Tuning a minibinder against a Serratia winged helix-turn-helix protein

The target is a winged helix-turn-helix domain-containing protein from Serratia, possibly a single domain of it.

Target sequence: MSQVVFGYLLARTVLFDLETGRLINLRSSSSEQRIPCIAMRRTMVHLLQFLLERRNEDAITIDEILYYVWDKNHLQSSTQRLWQVMRSLKAKLESAGVEDNFILRKDKHSYQVIDDFIDPLYFYNFNKKGGAYDEIKNP

Starting minibinder sequence: SIAAVMALLSLLSNPESSVEEIIKVLREAIAEKDEEVKRASEEDREVLENLARQFEDHIEELRSGDSEDAIDILRILAKAYFAFLQRQ

Structure prediction before any mutation:
Amino acid sequence: MSQVVFGYLLARTVLFDLETGRLINLRSSSSEQRIPCIAMRRTMVHLLQFLLERRNEDAITIDEILYYVWDKNHLQSSTQRLWQVMRSLKAKLESAGVEDNFILRKDKHSYQVIDDFIDPLYFYNFNKKGGAYDEIKNP
Amino acid sequence: SIAAVMALLSLLSNPESSVEEIIKVLREAIAEKDEEVKRASEEDREVLENLARQFEDHIEELRSGDSEDAIDILRILAKAYFAFLQRQ
């Protein structure tokens, strides 16, 4: 297996790049400006990546999110911090051009990702002995 | 060609790469892609054509040194270009 997921295409339009944590609208026709490129804070990147990796699950519990996005990364977790980051994430996704909210509150203890038009993007790794790059893919 | 895009990605990932070599390989990759772009679906073709324009726009930023982000953005755009060509 020589394919590596480097990002996700959201709503057929917005690239989420895992390496840089940026959102890029690939269909922007900005003839006056550079293609829009929205940066996200590290915790927000981890949250989005964690949710997308679990897009096929029936429920993603708040406890799982707090552990894997905050506690495991040596950050202080709280539901208030999750709510603040989630709100900011949704605003950045909308600003980048993802108009439909695909991150839904399933119940008071969990979220669910709507896996419509979430496409992992791949490239082949022909420089196999550079394994350090593969380690970076596991934030 | 795919080989040209892979060479470009290698240059963009190496912090010791020269700006002039990056520009040379980038222009070669763009020049060689007309046939593959024409075979792409209409939807993907629009993305590929937009990416090609963005490469040219960012060449000016590389030469002037005005953007700290230019290399990162070019690397992202090159990966996207490769991924869209592959899925045709």
């Amino acid at each position: 297996m020589s394919q590596v997921v480097f990002g996700y295409l959201l709503a057929r339009t917005v690239l989420f790049d895992l390496e840089t944590g940026r959102l890029i609208n690939l269909r922007s026709s900005s003839s006056e400006q550079r293609i829009p490129c929205i940066a996200m804070r590290r915790t927000m990147v981890h949250l989005l990546q964690f949710l997308l990796e679990r897009r096929n699950e029936d429920a993603i519990t708040i406890d799982e999110i707090l552990y894997y996005v905050w506690d495991k990364n040596h950050l202080q977790s709280s539901t208030q911090r999750l709510w603040q980051v989630m709100r900011s994430l949704k605003a950045k996704l909308e600003s980048a051009g993802v108009e439909d909210n695909f991150i839904l509150r399933k119940d008071k203890h969990s979220y669910q990702v709507i896996d419509d038009f979430i496409d992992p993007l791949y490239f082949y790794n022909f420089n196999k002995k550079g394994g350090a790059y593969d380690e970076i893919k596991n934030p | 060609s795919i080989a040209a895009v892979m060479a470009l990605l290698s240059l963009l990932s190496n912090p010791e790469s020269s700006v002039e070599e990056i520009i040379k390989v980038l222009r070669e990759a763009i020049a060689e892609k007309d046939e593959e772009v024409k075979r792409a679906s209409e939807e993907d073709r629009e993305v590929l054509e937009n990416l090609a324009r963005q490469f040219e726009d960012h060449i000016e930023e590389l030469r002037s040194g005005d953007s700290e982000d230019a290399i990162d953005i070019l690397r992202i755009l090159a990966k996207a270009y490769f991924a869209f060509l592959q899925r045709q």

All structures and changes in binding described here are computed predictions, not measurements.

Q: With the starting design as the reference, what does p.Ile76Trp do in the binder's fourth helix?

A: The modelled interface deteriorates. Ile76 rests against the target's Asp17, Thr20 and Ile24. Tryptophan keeps Asp17, hydrogen bonding to it, but otherwise reaches for target Phe6, Gly7, Leu15, Phe16 and Leu121. The binder shifts, and its Gln54 loses a hydrogen bond to the backbone of target Ile35. The large ring seems to make its contacts at the expense of the wider fit.

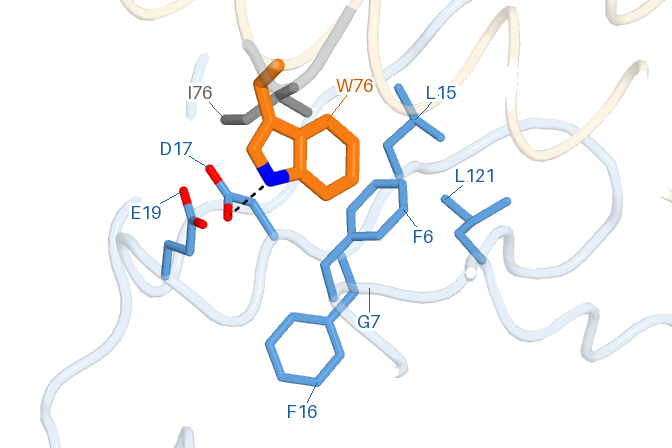
The p.Ile76Trp site, with the old side chain gray, the new one orange, and target residues including Phe6, Leu15 and Asp17 blue. Each close-up shows one of several predicted models, with close polar atoms joined by dashes; the discussion ignores those that don't recur across predictions.

Q: How does p.Ala80Gln, one turn along the same helix, fare?

A: The modelled interface deteriorates sharply. Ala80 only grazes the target's Phe6 and Leu15, and with glutamine there the binder cannot be placed reliably. A plausible reading is that this hydrophobic spot has little room for a longer side chain and few partners for its polar amide.

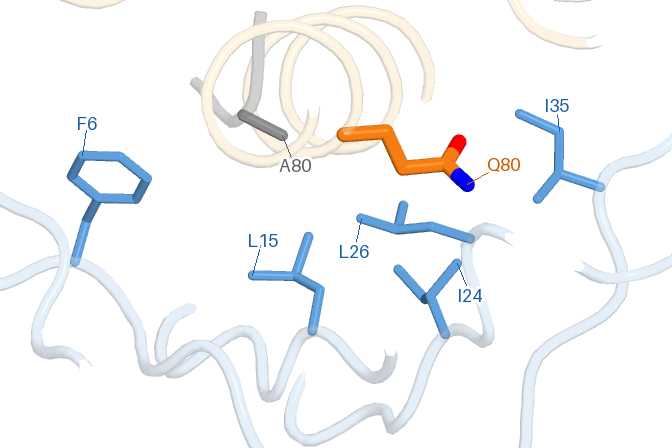
Binder mutation p.Ala80Gln beside target Phe6, Leu15, Ile24 and Leu26.

Q: What about p.Glu43Asp + p.Ile76Arg, in the third and fourth helices?

A: This candidate brings a large deterioration in the modelled interface. In the reference, Glu43 forms a salt bridge with target Arg27, and Ile76 lies on target Asp17, Thr20 and Ile24. The candidate has no dependable bound arrangement to compare. Aspartate shortens the acid's reach and arginine puts charge in a packed position, so either could be responsible.

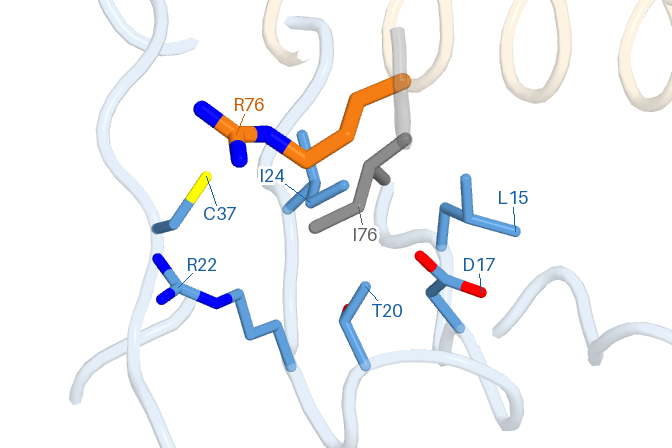
The p.Ile76Arg mutation among target Asp17, Thr20, Arg22 and Ile24.

Q: What follows from p.Arg87Met, at the end of the fourth helix?

A: The modelled interface deteriorates. Methionine packs against target Leu9, which arginine only brushed, as suits a hydrophobic pair. However, the binder moves, separating its Met6 from target Phe126 and its Ala83 from target Phe6. Although binder Phe82 picks up Phe6, the gains apparently do not cover the losses.

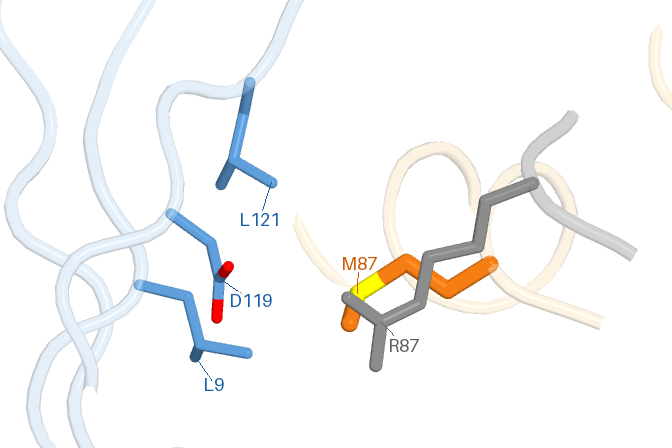
Binder mutation p.Arg87Met near target Leu9, Asp119 and Leu121.

Q: What does p.Ala83Ser do in the fourth helix?

A: The modelled interface improves. Serine keeps alanine's contact with target Phe6 and adds a hydrogen bond to the backbone of target Tyr122. The binder also resettles, bringing its Leu51 onto target Leu26 while its Gln54 leaves target Ile35. A small hydroxyl probably suits this position because it reaches a strand's backbone with little extra bulk. This candidate becomes the reference.

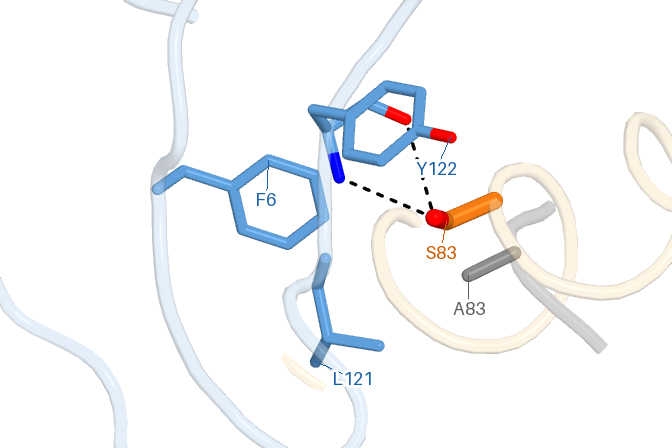
The p.Ala83Ser site with target Phe6, Leu121 and Tyr122.

Q: How does p.Leu9Val + p.Leu51Tyr, in the first and third helices, compare?

A: The pair improves the modelled interface. Both positions keep their partners, Val9 on target Phe123 and Tyr51 on target Leu26. The binder's placement changes, so that its Met6 meets target Phe123 and Tyr124 and its Phe82 also reaches Tyr124, while some third-helix contacts lapse. Better packing around these aromatic rings may explain the gain, though this candidate alone cannot apportion credit. Both mutations join Ser83 in the reference.

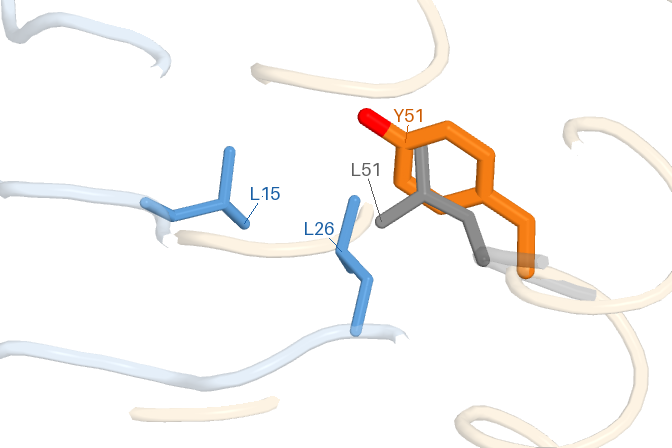
Binder mutation p.Leu51Tyr next to target Leu15 and Leu26.

Q: What happens with p.Lys79Glu + p.Ala80Met, neighbours in the fourth helix?

A: The modelled interface deteriorates severely. In the reference, Lys79 lies against target Phe6 and Phe123, and Ala80 against target Leu15. No trustworthy placement emerges for the candidate, so the cause could be the reversed charge, crowding by methionine, or both.

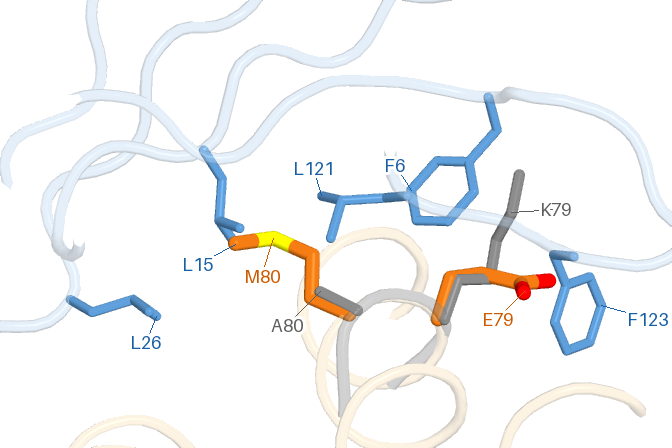
Mutations p.Lys79Glu + p.Ala80Met, laid onto the reference's pose, with target Phe6, Leu15 and Phe123.

Q: What is the effect of p.Asp69Glu, early in the fourth helix?

A: The modelled interface is essentially unchanged. Either acid forms a salt bridge with target Arg22, suggesting that this pairing can absorb an extra methylene group. The reference keeps Asp69.

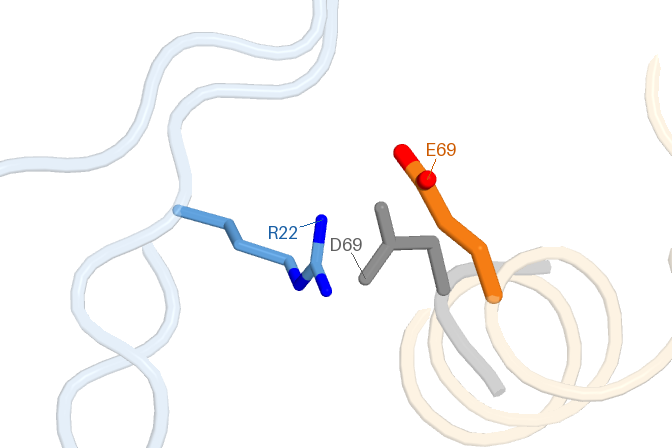
The p.Asp69Glu mutation with target Arg22.

Q: How does p.Tyr51Met + p.Ile76Leu fare, across the third and fourth helices?

A: Here the modelled interface deteriorates. Methionine still touches target Leu26. Leucine keeps target Asp17 but trades Thr20, Arg22 and Ile24 for Phe6 and Leu15. Farther off, binder Met6 and Phe82 lose target Phe123, and Phe82 also loses Tyr124. Leucine moves toward the same patch as tryptophan did, hinting that isoleucine's shape matters, but the two mutations are not separated.

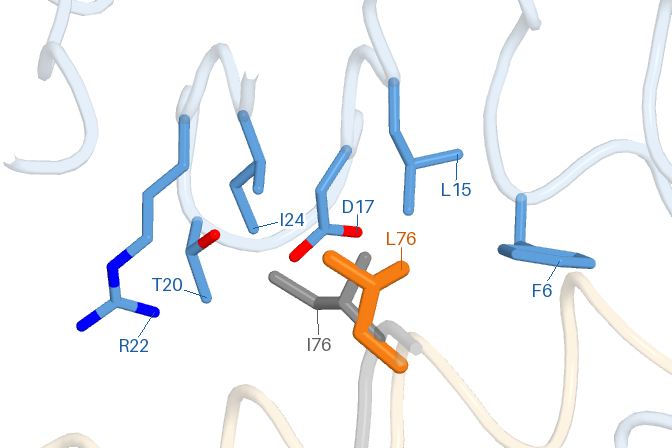
Binder mutation p.Ile76Leu amid target Phe6, Leu15, Asp17, Thr20, Arg22 and Ile24.

Q: What comes of p.Arg75Lys in the fourth helix?

A: The modelled interface holds steady. Neither the reference's arginine nor the new lysine has a lasting contact with the target, and the positive charge is preserved, which probably explains the indifference. Arg75 stays.

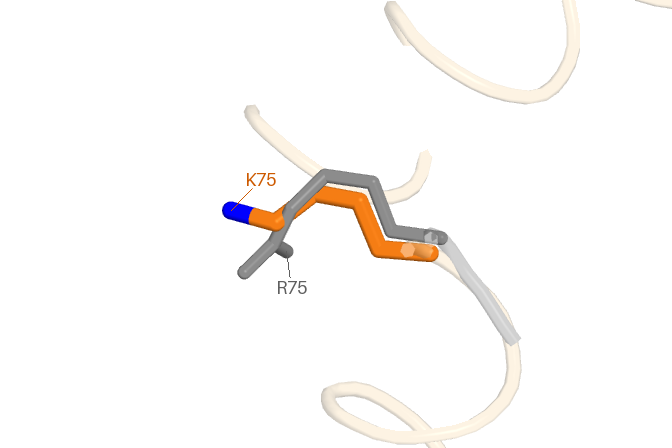
The p.Arg75Lys site, with no target residue near enough to draw.

Q: What about p.Arg53Ser + p.Glu61Leu, both in the third helix?

A: There is little change in the modelled interface. Arg53 skims the target loop from Leu26 to Ser29, and serine gives up that light touch. Position 61 exchanges a glancing contact with target Ile35 for one with Arg34. Both positions look peripheral, and neither mutation is kept.

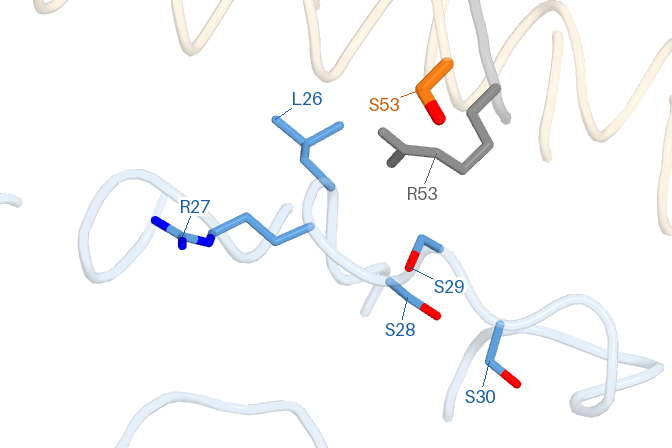
Binder mutation p.Arg53Ser by the target loop from Leu26 to Ser30.

Q: What does p.Arg53Asp + p.Gln54Asn do in that same helix?

A: The modelled interface deteriorates greatly. Gln54 hydrogen bonds to the backbone of target Asn25 and Leu26, whereas the shorter asparagine holds on to Leu26 alone. Asp53 finds no stable partner. Despite new salt bridges elsewhere, binder Met6 leaves target Phe123 and Tyr124, and binder Gln86 loses its hydrogen bond to target Gln3. Reduced reach and reversed charge may both contribute.

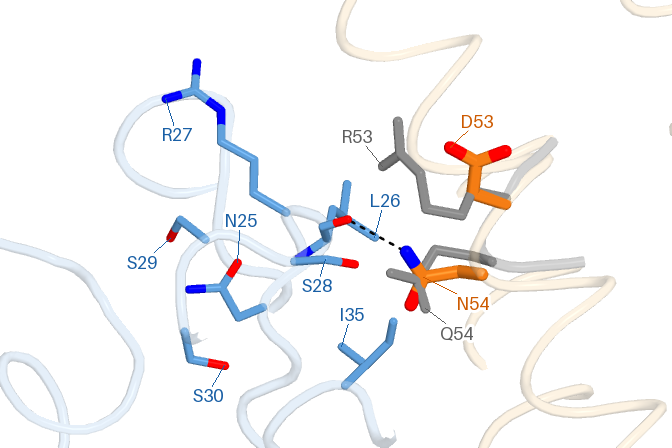
Mutations p.Arg53Asp + p.Gln54Asn with target Asn25 to Ser30 and Ile35.

Q: How does p.Val9Leu + p.Asp69Glu, in the first and fourth helices, compare?

A: The modelled interface stays about level. Position 9 still packs against target Phe123 and position 69 still pairs with target Arg22, although binder Ile73 slips off target Ile24. Since p.Asp69Glu alone was neutral, restoring Leu9 seems to cost little, which points to Tyr51 as the likelier source of the earlier paired gain. The reference is retained.

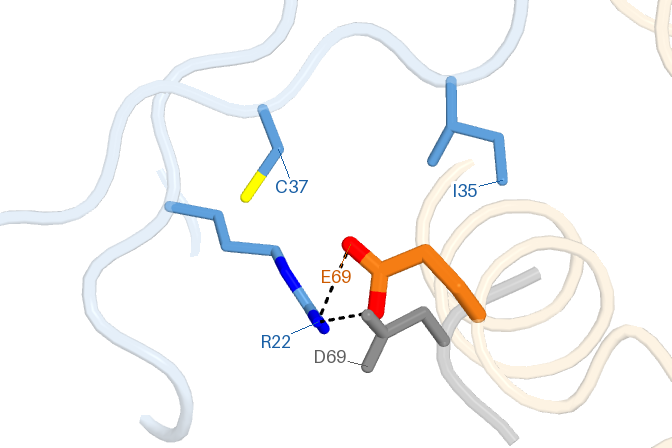
The p.Asp69Glu mutation near target Arg22, Ile35 and Cys37.

Q: What happens with p.Arg53Pro + p.Gln54Asn in the third helix?

A: The result is a deterioration of the modelled interface. Pro53 has no persistent target contact. Asn54 keeps the backbone hydrogen bond to target Leu26, lacks the one to Asn25, and packs against Ile35 instead of Leu26. Both candidates carrying Asn54 lose ground, suggesting that glutamine's length is useful, though proline's tendency to disrupt helices could also matter.

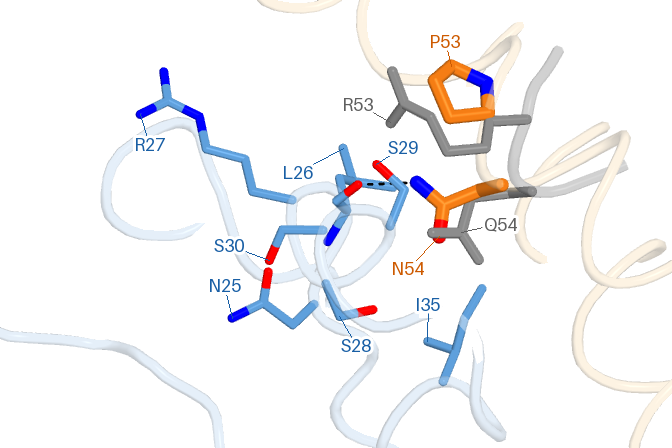
Mutations p.Arg53Pro + p.Gln54Asn alongside target Asn25, Leu26 and Ile35.

Q: What is the effect of p.Ser13Asn in the first helix?

A: The modelled interface deteriorates. Neither serine nor asparagine consistently touches the target, so the contacts do not explain this result.

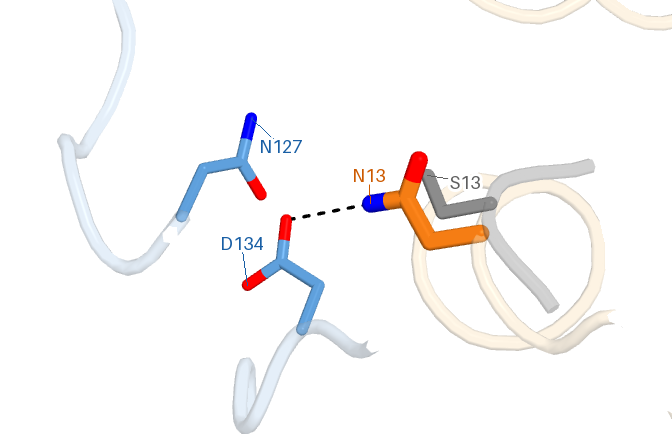
Binder mutation p.Ser13Asn with target Asn127 and Asp134.

Q: How does the fourth-helix mutation p.Lys79Glu fare by itself?

A: The modelled interface deteriorates steeply. Lysine spans target Phe6 and Phe123, while glutamate retains only Phe6. Binder Met6 and Val9 also lose Phe123, and binder Asp72 loses its salt bridge with target Arg22. Lysine's long, positively charged side chain probably suits the aromatic rings, and an acid may be repelled by target Asp17 and Glu19, its partners in the starting design. This mutation could account for the earlier result with p.Ala80Met, leaving methionine's own effect unknown.

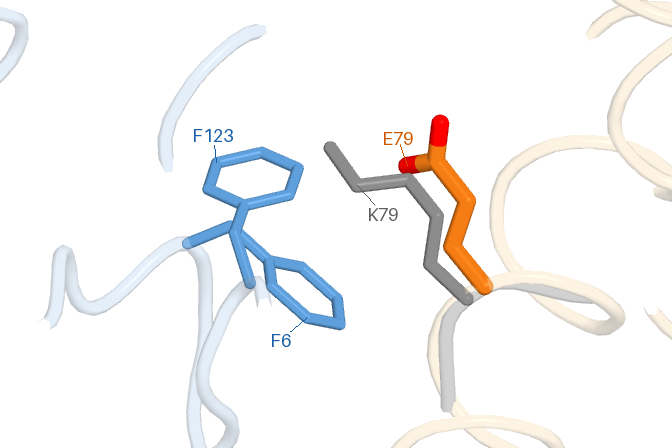
The p.Lys79Glu site with target Phe6 and Phe123.

Q: What does p.Leu77Tyr do in the middle of the fourth helix?

A: A large deterioration of the modelled interface follows. Leucine lightly touches target Leu15, Ile24 and Leu26. Tyrosine presses against all of them and Ile35 too, while binder Gln54 stops packing against target Leu26. The extra contacts do not help, perhaps because the ring crowds this hydrophobic patch or buries its hydroxyl without a partner.

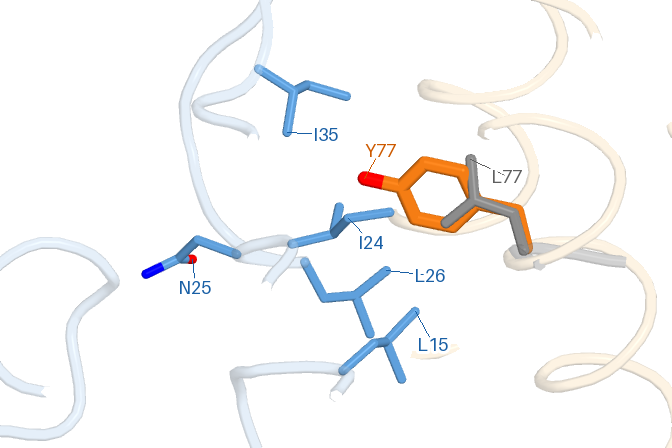
Binder mutation p.Leu77Tyr among target Leu15, Ile24, Leu26 and Ile35.

Q: What comes of p.Phe82Leu, farther along that helix?

A: The modelled interface deteriorates. Phe82 lies against target Phe123 and Tyr124, whereas leucine makes no sustained contact. Binder Met6 loses the same rings, suggesting that phenylalanine's size and flat face help hold this cluster together. Phe82 stays.

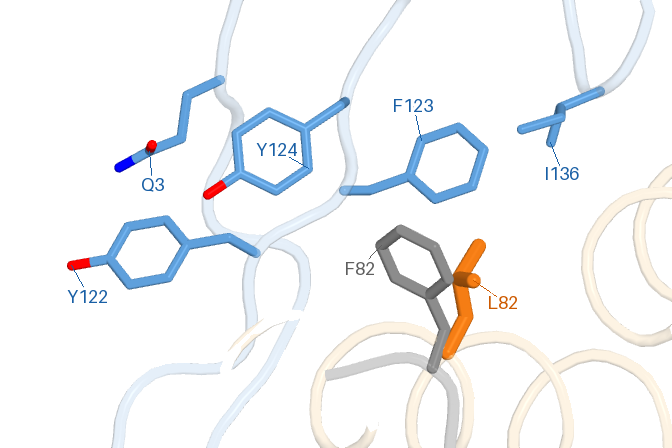
The p.Phe82Leu mutation beside target Tyr122, Phe123 and Tyr124.

The best design overall carries p.Leu9Val + p.Leu51Tyr + p.Ala83Ser. Its modelled interface is greatly improved over the start and is predicted with confidence.

Its sequence is: SIAAVMALVSLLSNPESSVEEIIKVLREAIAEKDEEVKRASEEDREVLENYARQFEDHIEELRSGDSEDAIDILRILAKAYFSFLQRQ

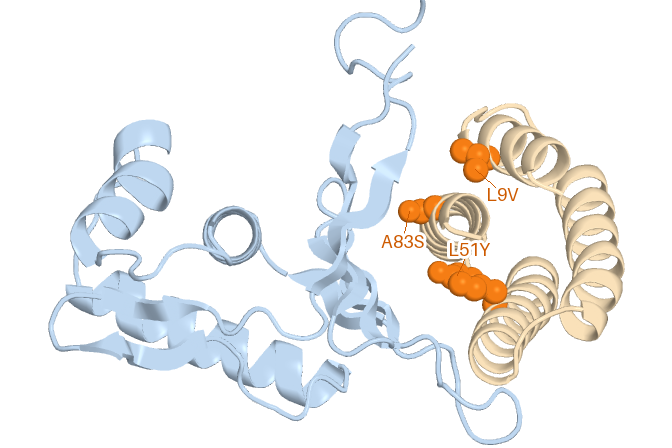
The whole complex, with the target pale blue, the binder pale orange, and the side chains changed by p.Leu9Val + p.Leu51Tyr + p.Ala83Ser as orange spheres.

Against this target, the predictions favor a fourth helix fitted closely to the target's strands. That means isoleucine at binder position 76 against target Asp17, Thr20, Arg22 and Ile24, lysine at 79 across target Phe6 and Phe123, and serine at 83 to hydrogen bond with the backbone of target Tyr122. Modest nonpolar side chains, Leu77 and Ala80, suit the patch around target Leu15. Acids at binder positions 69 and 72 pair with target Arg22, and either acid serves at 69.

On one flank, the predictions favor an aromatic ring at binder position 82, joined by Met6 on target Phe123 and Tyr124, with valine or leucine at 9. On the other, they favor binder Tyr51 against target Leu26, and probably the full length of Gln54 to reach the backbone of target Asn25 and Leu26.

They disfavor bulky rings at binder positions 76 and 77, an acid at 79, glutamine at 80 and leucine at 82, as well as methionine at 87 and, for unclear reasons, asparagine at 13. Positions 53, 61 and 75 allow some variation, although aspartate and proline at 53 appear only in poorer candidates. Added contacts are a poor guide to predicted binding unless the rest of the interface still fits.